Designing a nanobody against a GatB/Yqey family protein

The target is a GatB/Yqey family protein from Katanobacteria, possibly a single domain of it. The binding site is mostly helical and rich in acidic side chains.

Target sequence: MTVAQIKLKLYEAQKGRDALRVSVLRYLLAAINNAEIAFRTQGKMLGAADVESIIEKQIEQRVDSIQSYKAGNRQDLVDNEAAEMRILKELLDDAQ

Starting nanobody: QVQLVESGGGSVQAGGSLRLSCAASGNTSSIRRYGWFRQAPGKEREGVAALATASGHTYYADSVKGRFTVSLDNAKNTVYLQMNSLKPEDTALYYCAAVDDRDYFERLDESEYDYWGQGTQVTVSA

Structure prediction before any mutation:
């Protein structure tokens, strides 16, 4: 999965007015950009496998949030996190 | 913290199948990745397959794609490696590995894994 492929998906989500997908993809691209900066200061290049690892980490964050919201009986927040997590899982499916 | 015990190794003729099992115990709820690695005689240990527990996504070395399948039974805390269409070059000592949390993963890089089993031997005869 390349940054260019994610940017294209963001453009398509913006044209389709998919606000949740736009929010998820913007947040992901910000995390990727921060990782690129950190890699460059260490003389490293961020590759496709690193992008996929960032996506996996964001999925892990949503799993943890879902567990917390379930413990607090906040099904509305569980549903929102699950929808965001589904978008991230689709990116990994497309990359394979 | 986490203990891994492999089983299911053995001898099989080329074209045959085997299923390896890896029973995980201890603080298994924190595990983010499981991996299968192998070391053939005279070679360095190499990554074979990996499974990300949160996403459910699986990753394979090119040499085993389409022949091997990694899976996880969460109820049993057991990771499986189904090996089909086995070849003599698949002969190796197979290791189960796991890791709880990292910022970045090279999914098939052994340096990214903290917990290791003792290994189970797979021998594929022509």
């Amino acid at each position: 999965m390349t940054v260019a492929q994610i940017k294209l998906k963001l453009y398509e989500a913006q044209k389709g007015r998919d606000a949740l997908r736009v929010s998820v993809l913007r947040y992901l691209l910000a995390a990727i950009n921060n990782a690129e900066i950190a890699f460059r200061t260490q003389g490293k290049m961020l590759g496709a496998a690193d992008v996929e690892s960032i996506i996996e980490k964001q999925i892990e964050q949503r799993v943890d949030s879902i567990q917390s919201y379930k413990a607090g009986n906040r099904q509305d927040l569980v549903d929102n996190e699950a929808a965001e997590m589904r978008i991230l899982k689709e990116l990994l499916d497309d990359a394979q | 913290q986490v203990q891994l015990v492999e089983s299911g190794g053995g001898s099989v003729q080329a074209g045959g199948s085997l299923r390896l099992s890896c029973a995980a115990s201890g603080n298994t709820s924190s595990i983010r990745r499981y991996g299968w690695f192998r070391q053939a005689p005279g070679k360095e240990r190499e990554g074979v397959a990996a499974l990300a527990t949160a996403s459910g996504h699986t990753y394979y070395a090119d040499s085993v794609k389409g022949r091997f399948t990694v899976s996880l039974d969460n109820a049993k805390n057991t990771v499986y490696l189904q090996m089909n269409s086995l070849k003599p070059e698949d002969t190796a000592l197979y290791y189960c590995a796991a890791v709880d949390d990292r910022d970045y993963f090279e999914r098939l890089d052994e340096s990214e894994y903290d917990y290791w089993g003792q290994g189970t031997q797979v021998t594929v005869s022509a």

Residues are numbered sequentially along each chain, not by an antibody scheme. All structures and binding effects here are model predictions, and experiments might disagree.

Initially, the binder's Arg32 in CDR1 forms salt bridges with target Glu60 and Asp64, CDR2 hydrogen-bonds to target Glu56, and CDR3 reaches target Phe39 and Ile54. Each step swaps binder residues in the best design so far and is judged against it.

Step 1. Problem: Is predicted binding diminished in the Tyr59→Trp + Arg102→Pro variant? Solution: No, it is enhanced, and both swaps are kept. In CDR2, Tyr59 hydrogen-bonds to target Glu56; tryptophan instead bonds to the backbone of target Ala49 and lies against Ala49, Glu52 and Glu56. In CDR3, Arg102 only grazes target Lys57, and proline makes no lasting contact. The binder's His57 gains a hydrogen bond to target Glu52, while its Asp101 and Arg107 lose their original salt bridges. The broader ring may help, though the swaps cannot be separated.

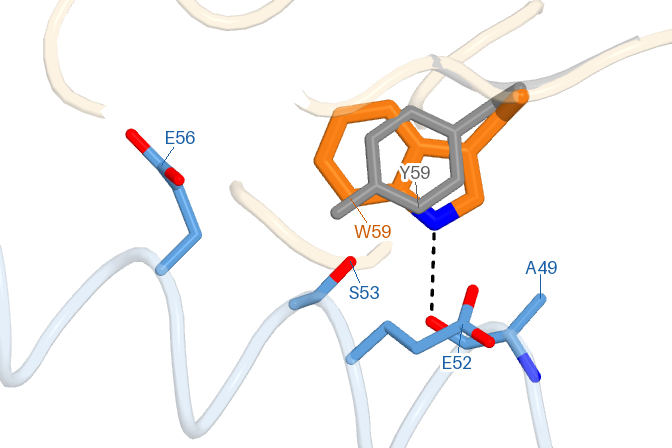
Tyr59→Trp beside target Ala49, Glu52, Ser53 and Glu56, with the old side chain gray, the new one orange and target residues blue. In every panel, a dashed line is a polar contact in that particular model; some don't hold up in repeat predictions, and the text doesn't count them.

Step 2. Problem: What happens to predicted affinity when Ala54→Gln + Phe105→His is introduced? Solution: It falls sharply, and no reliable bound structure emerges. Ala54 in CDR2 only brushes the target, whereas Phe105 in CDR3 nestles against target Phe39, Asp50, Ser53 and Ile54. Polar histidine may suit that partly hydrophobic patch poorly.

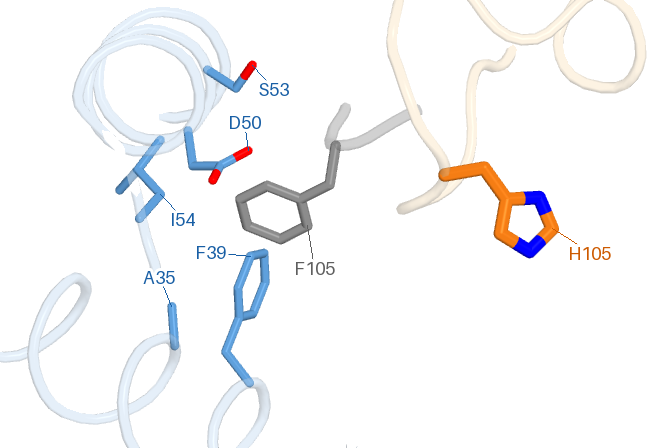
Phe105→His near target Phe39, Asp50, Ser53 and Ile54.

Step 3. Problem: What happens to modelled binding when the binder carries His57→Phe + Phe105→Lys? Solution: It deteriorates greatly, leaving the binder's placement uncertain. His57 in CDR2 hydrogen-bonds to target Glu52 and Gln96, which a phenylalanine side chain cannot do. Lysine also brings charge to the hydrophobic patch, so either swap could be responsible.

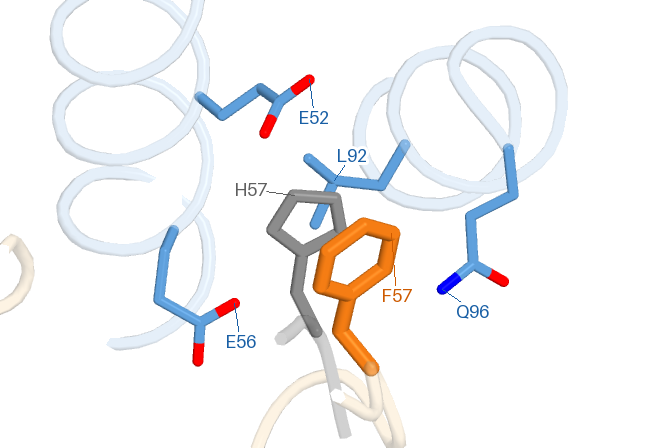
His57→Phe near target Glu52, Glu56, Leu92 and Gln96.

Step 4. Problem: If the Trp59→Tyr + Glu106→Gly variant were made, would it be expected to lose grip? Solution: Yes, its predicted grip would loosen. Tyrosine only skims target Glu52 and Glu56, giving up tryptophan's packing and its bond to target Ala49. Glycine removes CDR3's salt bridge to target Lys44, and the binder's Arg107 loses its bridge to target Asp50. Any of these losses could contribute.

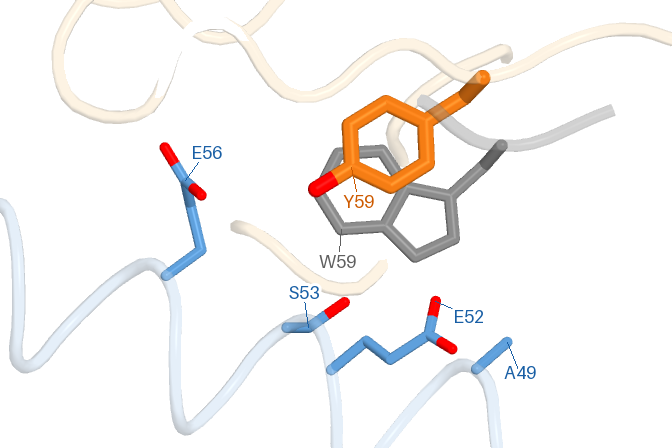
Trp59→Tyr near target Ala49, Glu52, Ser53 and Glu56.

Step 5. Problem: What happens to predicted binding if we go with Ser55→Asn + Arg107→Gln? Solution: It gets much weaker, with no trustworthy complex. Ser55 in CDR2 hydrogen-bonds to target Glu56 through both backbone and side chain. Arg107 in CDR3 pairs with target Asp50 and hydrogen-bonds to target Ser53 and the Ala49 backbone. Glutamine lacks the charge, and asparagine may not reproduce the hydroxyl's geometry.

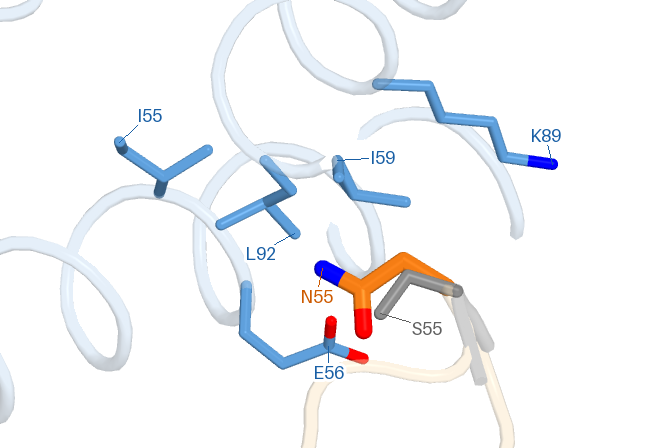
Ser55→Asn near target Glu56, Ile59, Lys89 and Leu92.

Step 6. Problem: Is predicted binding diminished in the Arg32→Lys + Arg107→Glu variant? Solution: Yes, severely, and the binder finds no convincing position. Lysine keeps the charge but lacks the forked tip with which Arg32 engages target Glu60 and Asp64. Glutamate at 107 would face target Asp50, probably turning attraction into repulsion.

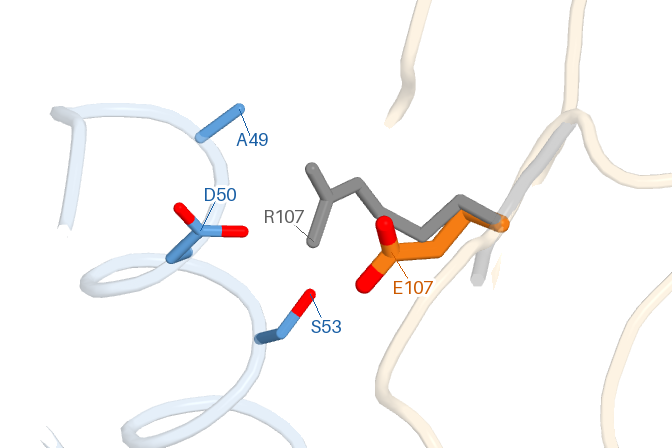
Arg107→Glu near target Ala49, Asp50 and Ser53.

Step 7. Problem: What happens to computed affinity when Arg32→Ser + His57→Lys is introduced? Solution: It falls steeply, and no dependable complex forms. Serine cannot replace Arg32's salt bridges. Lysine might seem suited to target Glu52, but it lacks the ring that His57 rests against target Glu52, Leu92 and Gln96.

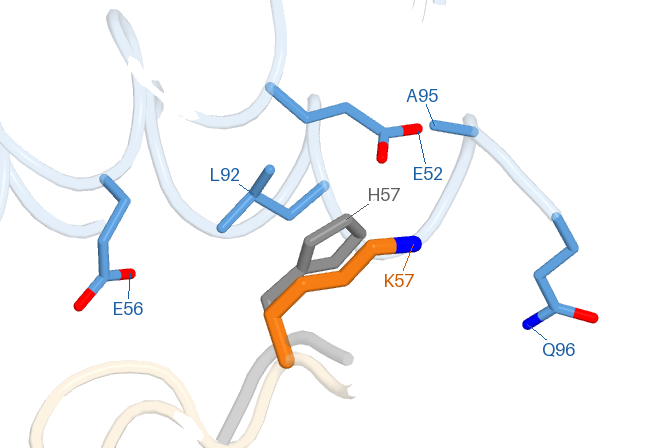
His57→Lys near target Glu52, Glu56, Leu92 and Gln96.

Step 8. Problem: What happens to modelled binding when the binder carries Ala52→Tyr + Phe105→Asn? Solution: It deteriorates greatly. Tyrosine in CDR2 touches target Glu56, as alanine does. Asparagine hydrogen-bonds to target Asp50 but abandons target Phe39 and Ile54, again suggesting that position 105 needs a nonpolar group. The binder's His57 and Trp59 also lose hydrogen bonds to target Glu52 and Ala49 respectively, perhaps displaced by the bulky tyrosine.

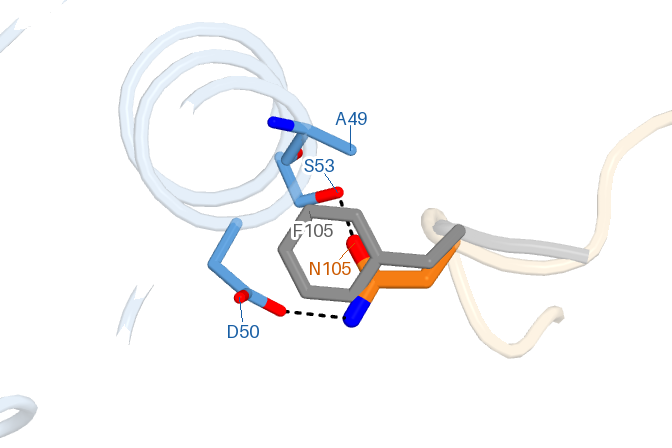
Phe105→Asn near target Ala49, Asp50 and Ser53.

Step 9. Problem: If the Ser55→Ala + Tyr104→His variant were made, would it be expected to lose grip? Solution: Yes, its predicted grip would loosen considerably. Alanine forfeits serine's bonds to target Glu56. In CDR3, histidine keeps Tyr104's hydrogen bonds to target Ser53 and Glu60 and adds one to Glu56, but no longer packs against target Lys57 and Glu60. The binder's His57 also lets go of target Glu52. The new bond apparently cannot offset these losses.

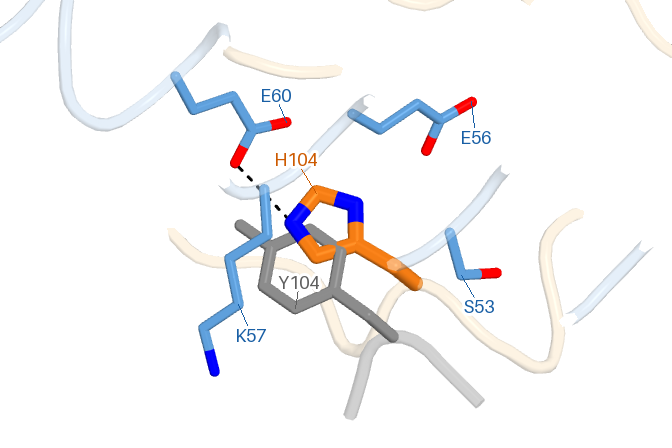
Tyr104→His near target Ser53, Glu56, Lys57 and Glu60.

Step 10. Problem: What happens to predicted binding if we go with Trp59→Tyr + Arg107→Ile? Solution: It gets far weaker, with no credible bound arrangement. Isoleucine can neither pair with target Asp50 nor hydrogen-bond to target Ser53. Replacing tryptophan too may leave the surface around target Ala49 without an anchor.

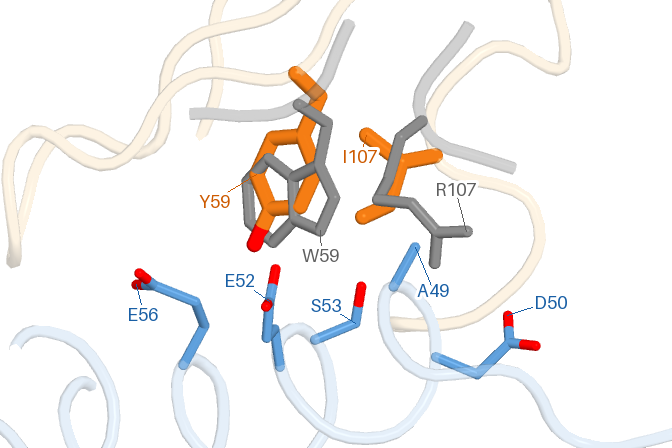
Trp59→Tyr + Arg107→Ile near target Ala49, Asp50, Glu52, Ser53 and Glu56.

Step 11. Problem: Is predicted binding diminished in the Ala54→Gly + His57→Tyr variant? Solution: Yes, greatly, and the docking becomes unreliable. Tyrosine may be unable to match histidine's fit against target Glu52, Leu92 and Gln96. Glycine removes little contact but could make CDR2 floppier.

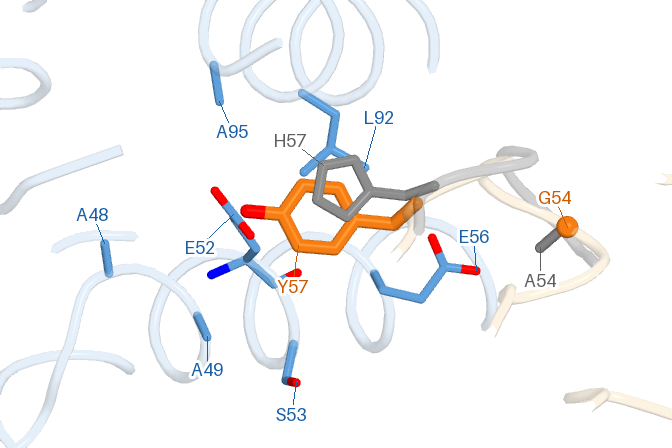
His57→Tyr + Ala54→Gly, shown with target Glu52, Ser53, Glu56 and Leu92.

Step 12. Problem: What happens to predicted affinity when Thr28→Ile + Val99→Thr is introduced? Solution: It rises, and both swaps carry forward. Neither position 28 in CDR1 nor 99 in CDR3 touches the target consistently, before or after, so contacts do not explain the gain.

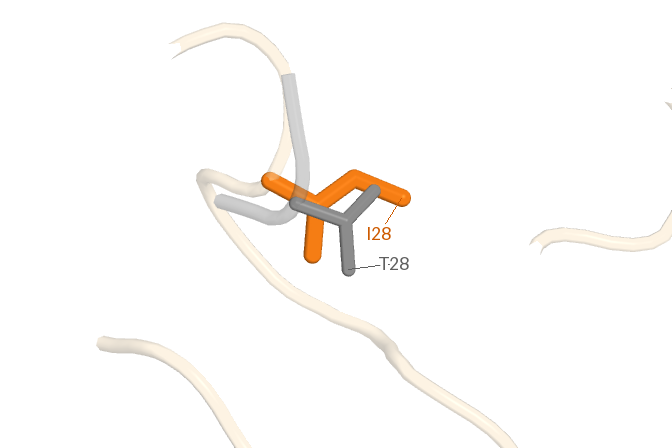
Thr28→Ile, with no target residue close enough to draw.

Step 13. Problem: What happens to modelled binding when the binder carries Tyr104→Phe + Arg107→Glu? Solution: It deteriorates badly, with no well-defined complex. Phenylalanine lacks the hydroxyl that Tyr104 offers target Glu60, and glutamate again sets like charge against target Asp50. Their separate costs are unknown.

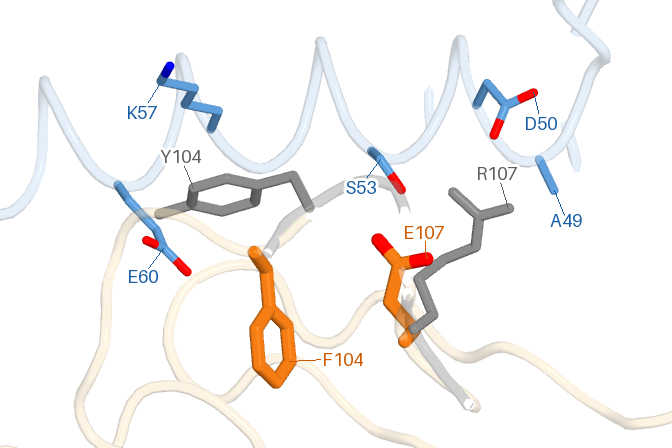
Tyr104→Phe + Arg107→Glu near target Ala49, Asp50, Ser53, Lys57 and Glu60.

Step 14. Problem: If the Asp101→Glu + Glu106→Gly variant were made, would it be expected to lose grip? Solution: No, its predicted grip would tighten, and both swaps are kept. Neither acid at CDR3 position 101 holds a steady contact. Glycine gives up the bridge to target Lys44, while the binder's Trp59 gains a hydrogen bond to target Glu52. The bridge therefore seems dispensable, which points to losing tryptophan as the likelier cause of step 4's decline.

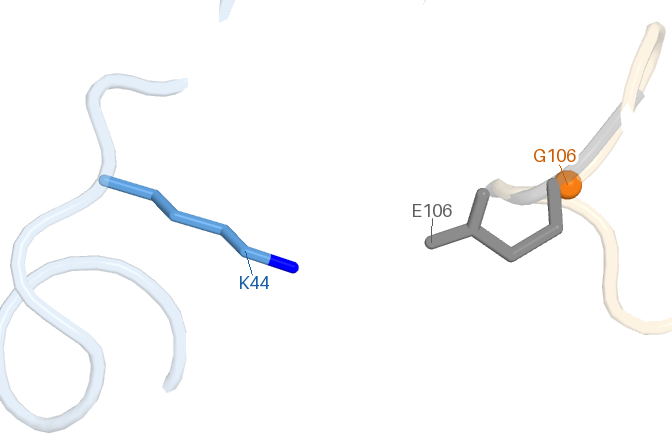
Glu106→Gly near target Lys44.

Step 15. Problem: What happens to predicted binding if we go with His57→Ala + Tyr104→Phe? Solution: It gets much weaker, and the binder cannot be placed with confidence. Alanine removes the ring that bonds to target Glu52 and Gln96, and phenylalanine removes the hydroxyl that bonds to target Glu60. Both plausibly matter on this acidic surface.

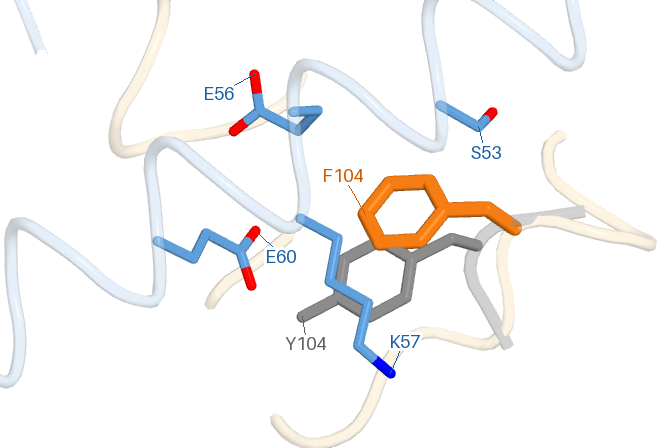
Tyr104→Phe near target Ser53, Glu56, Lys57 and Glu60.

Step 16. Problem: Is predicted binding diminished in the Ala54→Ile + Ser55→Thr variant? Solution: No, it is enhanced, and both swaps stay. Isoleucine rests on target Glu60, as alanine now does. Threonine keeps serine's hydrogen bond to target Glu56 and adds packing against target Glu56, Ile59 and Leu92, plausibly through its extra methyl group. The binder's Arg33 gains a salt bridge to target Glu60, although its Trp59 releases target Glu52. Neither swap alone can take the credit.

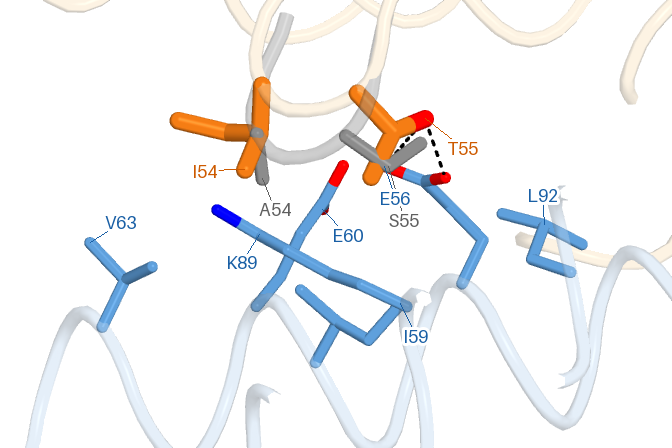
Ser55→Thr + Ala54→Ile near target Glu56, Ile59, Glu60, Val63 and Leu92.

Step 17. Problem: What happens to computed affinity when Arg33→Lys + Arg107→Ser is introduced? Solution: It falls sharply, leaving no reliable bound structure. Lysine in CDR1 may not reproduce Arg33's bridge to target Glu60, and short, neutral serine cannot replace Arg107's bridge to target Asp50.

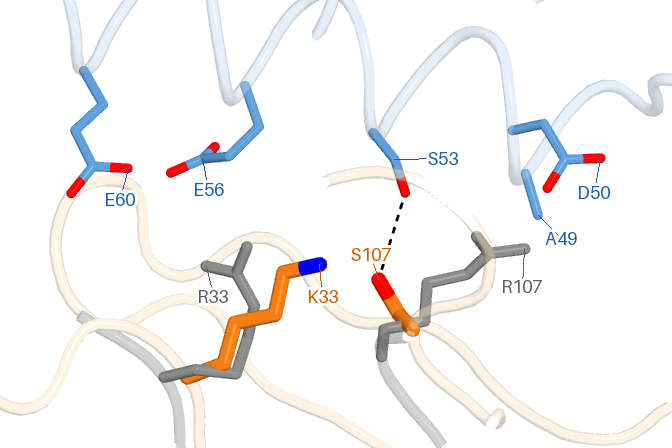
Arg107→Ser + Arg33→Lys near target Ala49, Asp50, Ser53, Glu56 and Glu60.

The best design overall comes from step 16 and includes the swaps of steps 1, 12 and 14. It has a confidently modelled interface and is predicted to bind far better than the starting nanobody.

Final sequence: QVQLVESGGGSVQAGGSLRLSCAASGNISSIRRYGWFRQAPGKEREGVAALATITGHTWYADSVKGRFTVSLDNAKNTVYLQMNSLKPEDTALYYCAATDEPDYFGRLDESEYDYWGQGTQVTVSA

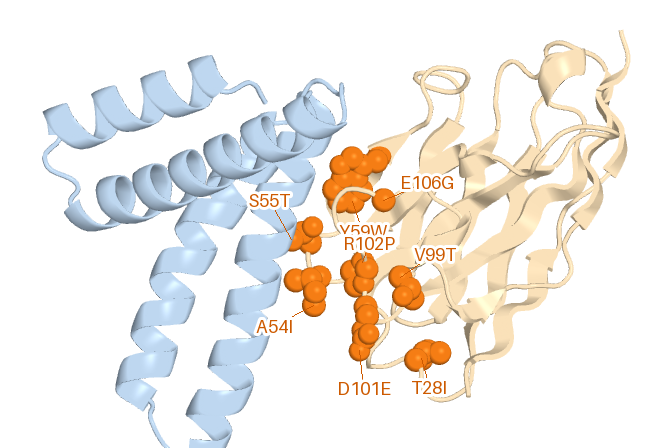
The final complex, with the target pale blue, the binder pale orange and side chains that differ from the start as orange spheres.

What does this target want? Because swaps come in pairs, individual preferences are inferences. The predictions favor arginines facing its acids: binder Arg32 at target Glu60 and Asp64, Arg33 at Glu60, and Arg107 at Asp50. In CDR2, they favor a small residue at 52, isoleucine at 54 with threonine at 55, histidine at 57 for target Glu52 and Leu92, and broad tryptophan at 59 over target Ala49. In CDR3, they favor Tyr104, combining packing with a hydroxyl for target Glu60, and hydrophobic Phe105 against target Phe39 and Ile54.

The predictions argue against polar residues at binder position 105, neutral or acidic ones at 107, losing the hydroxyl at 55 or 104, and replacing His57. Even lysine in place of the CDR1 arginines appears only in variants predicted to bind much more weakly.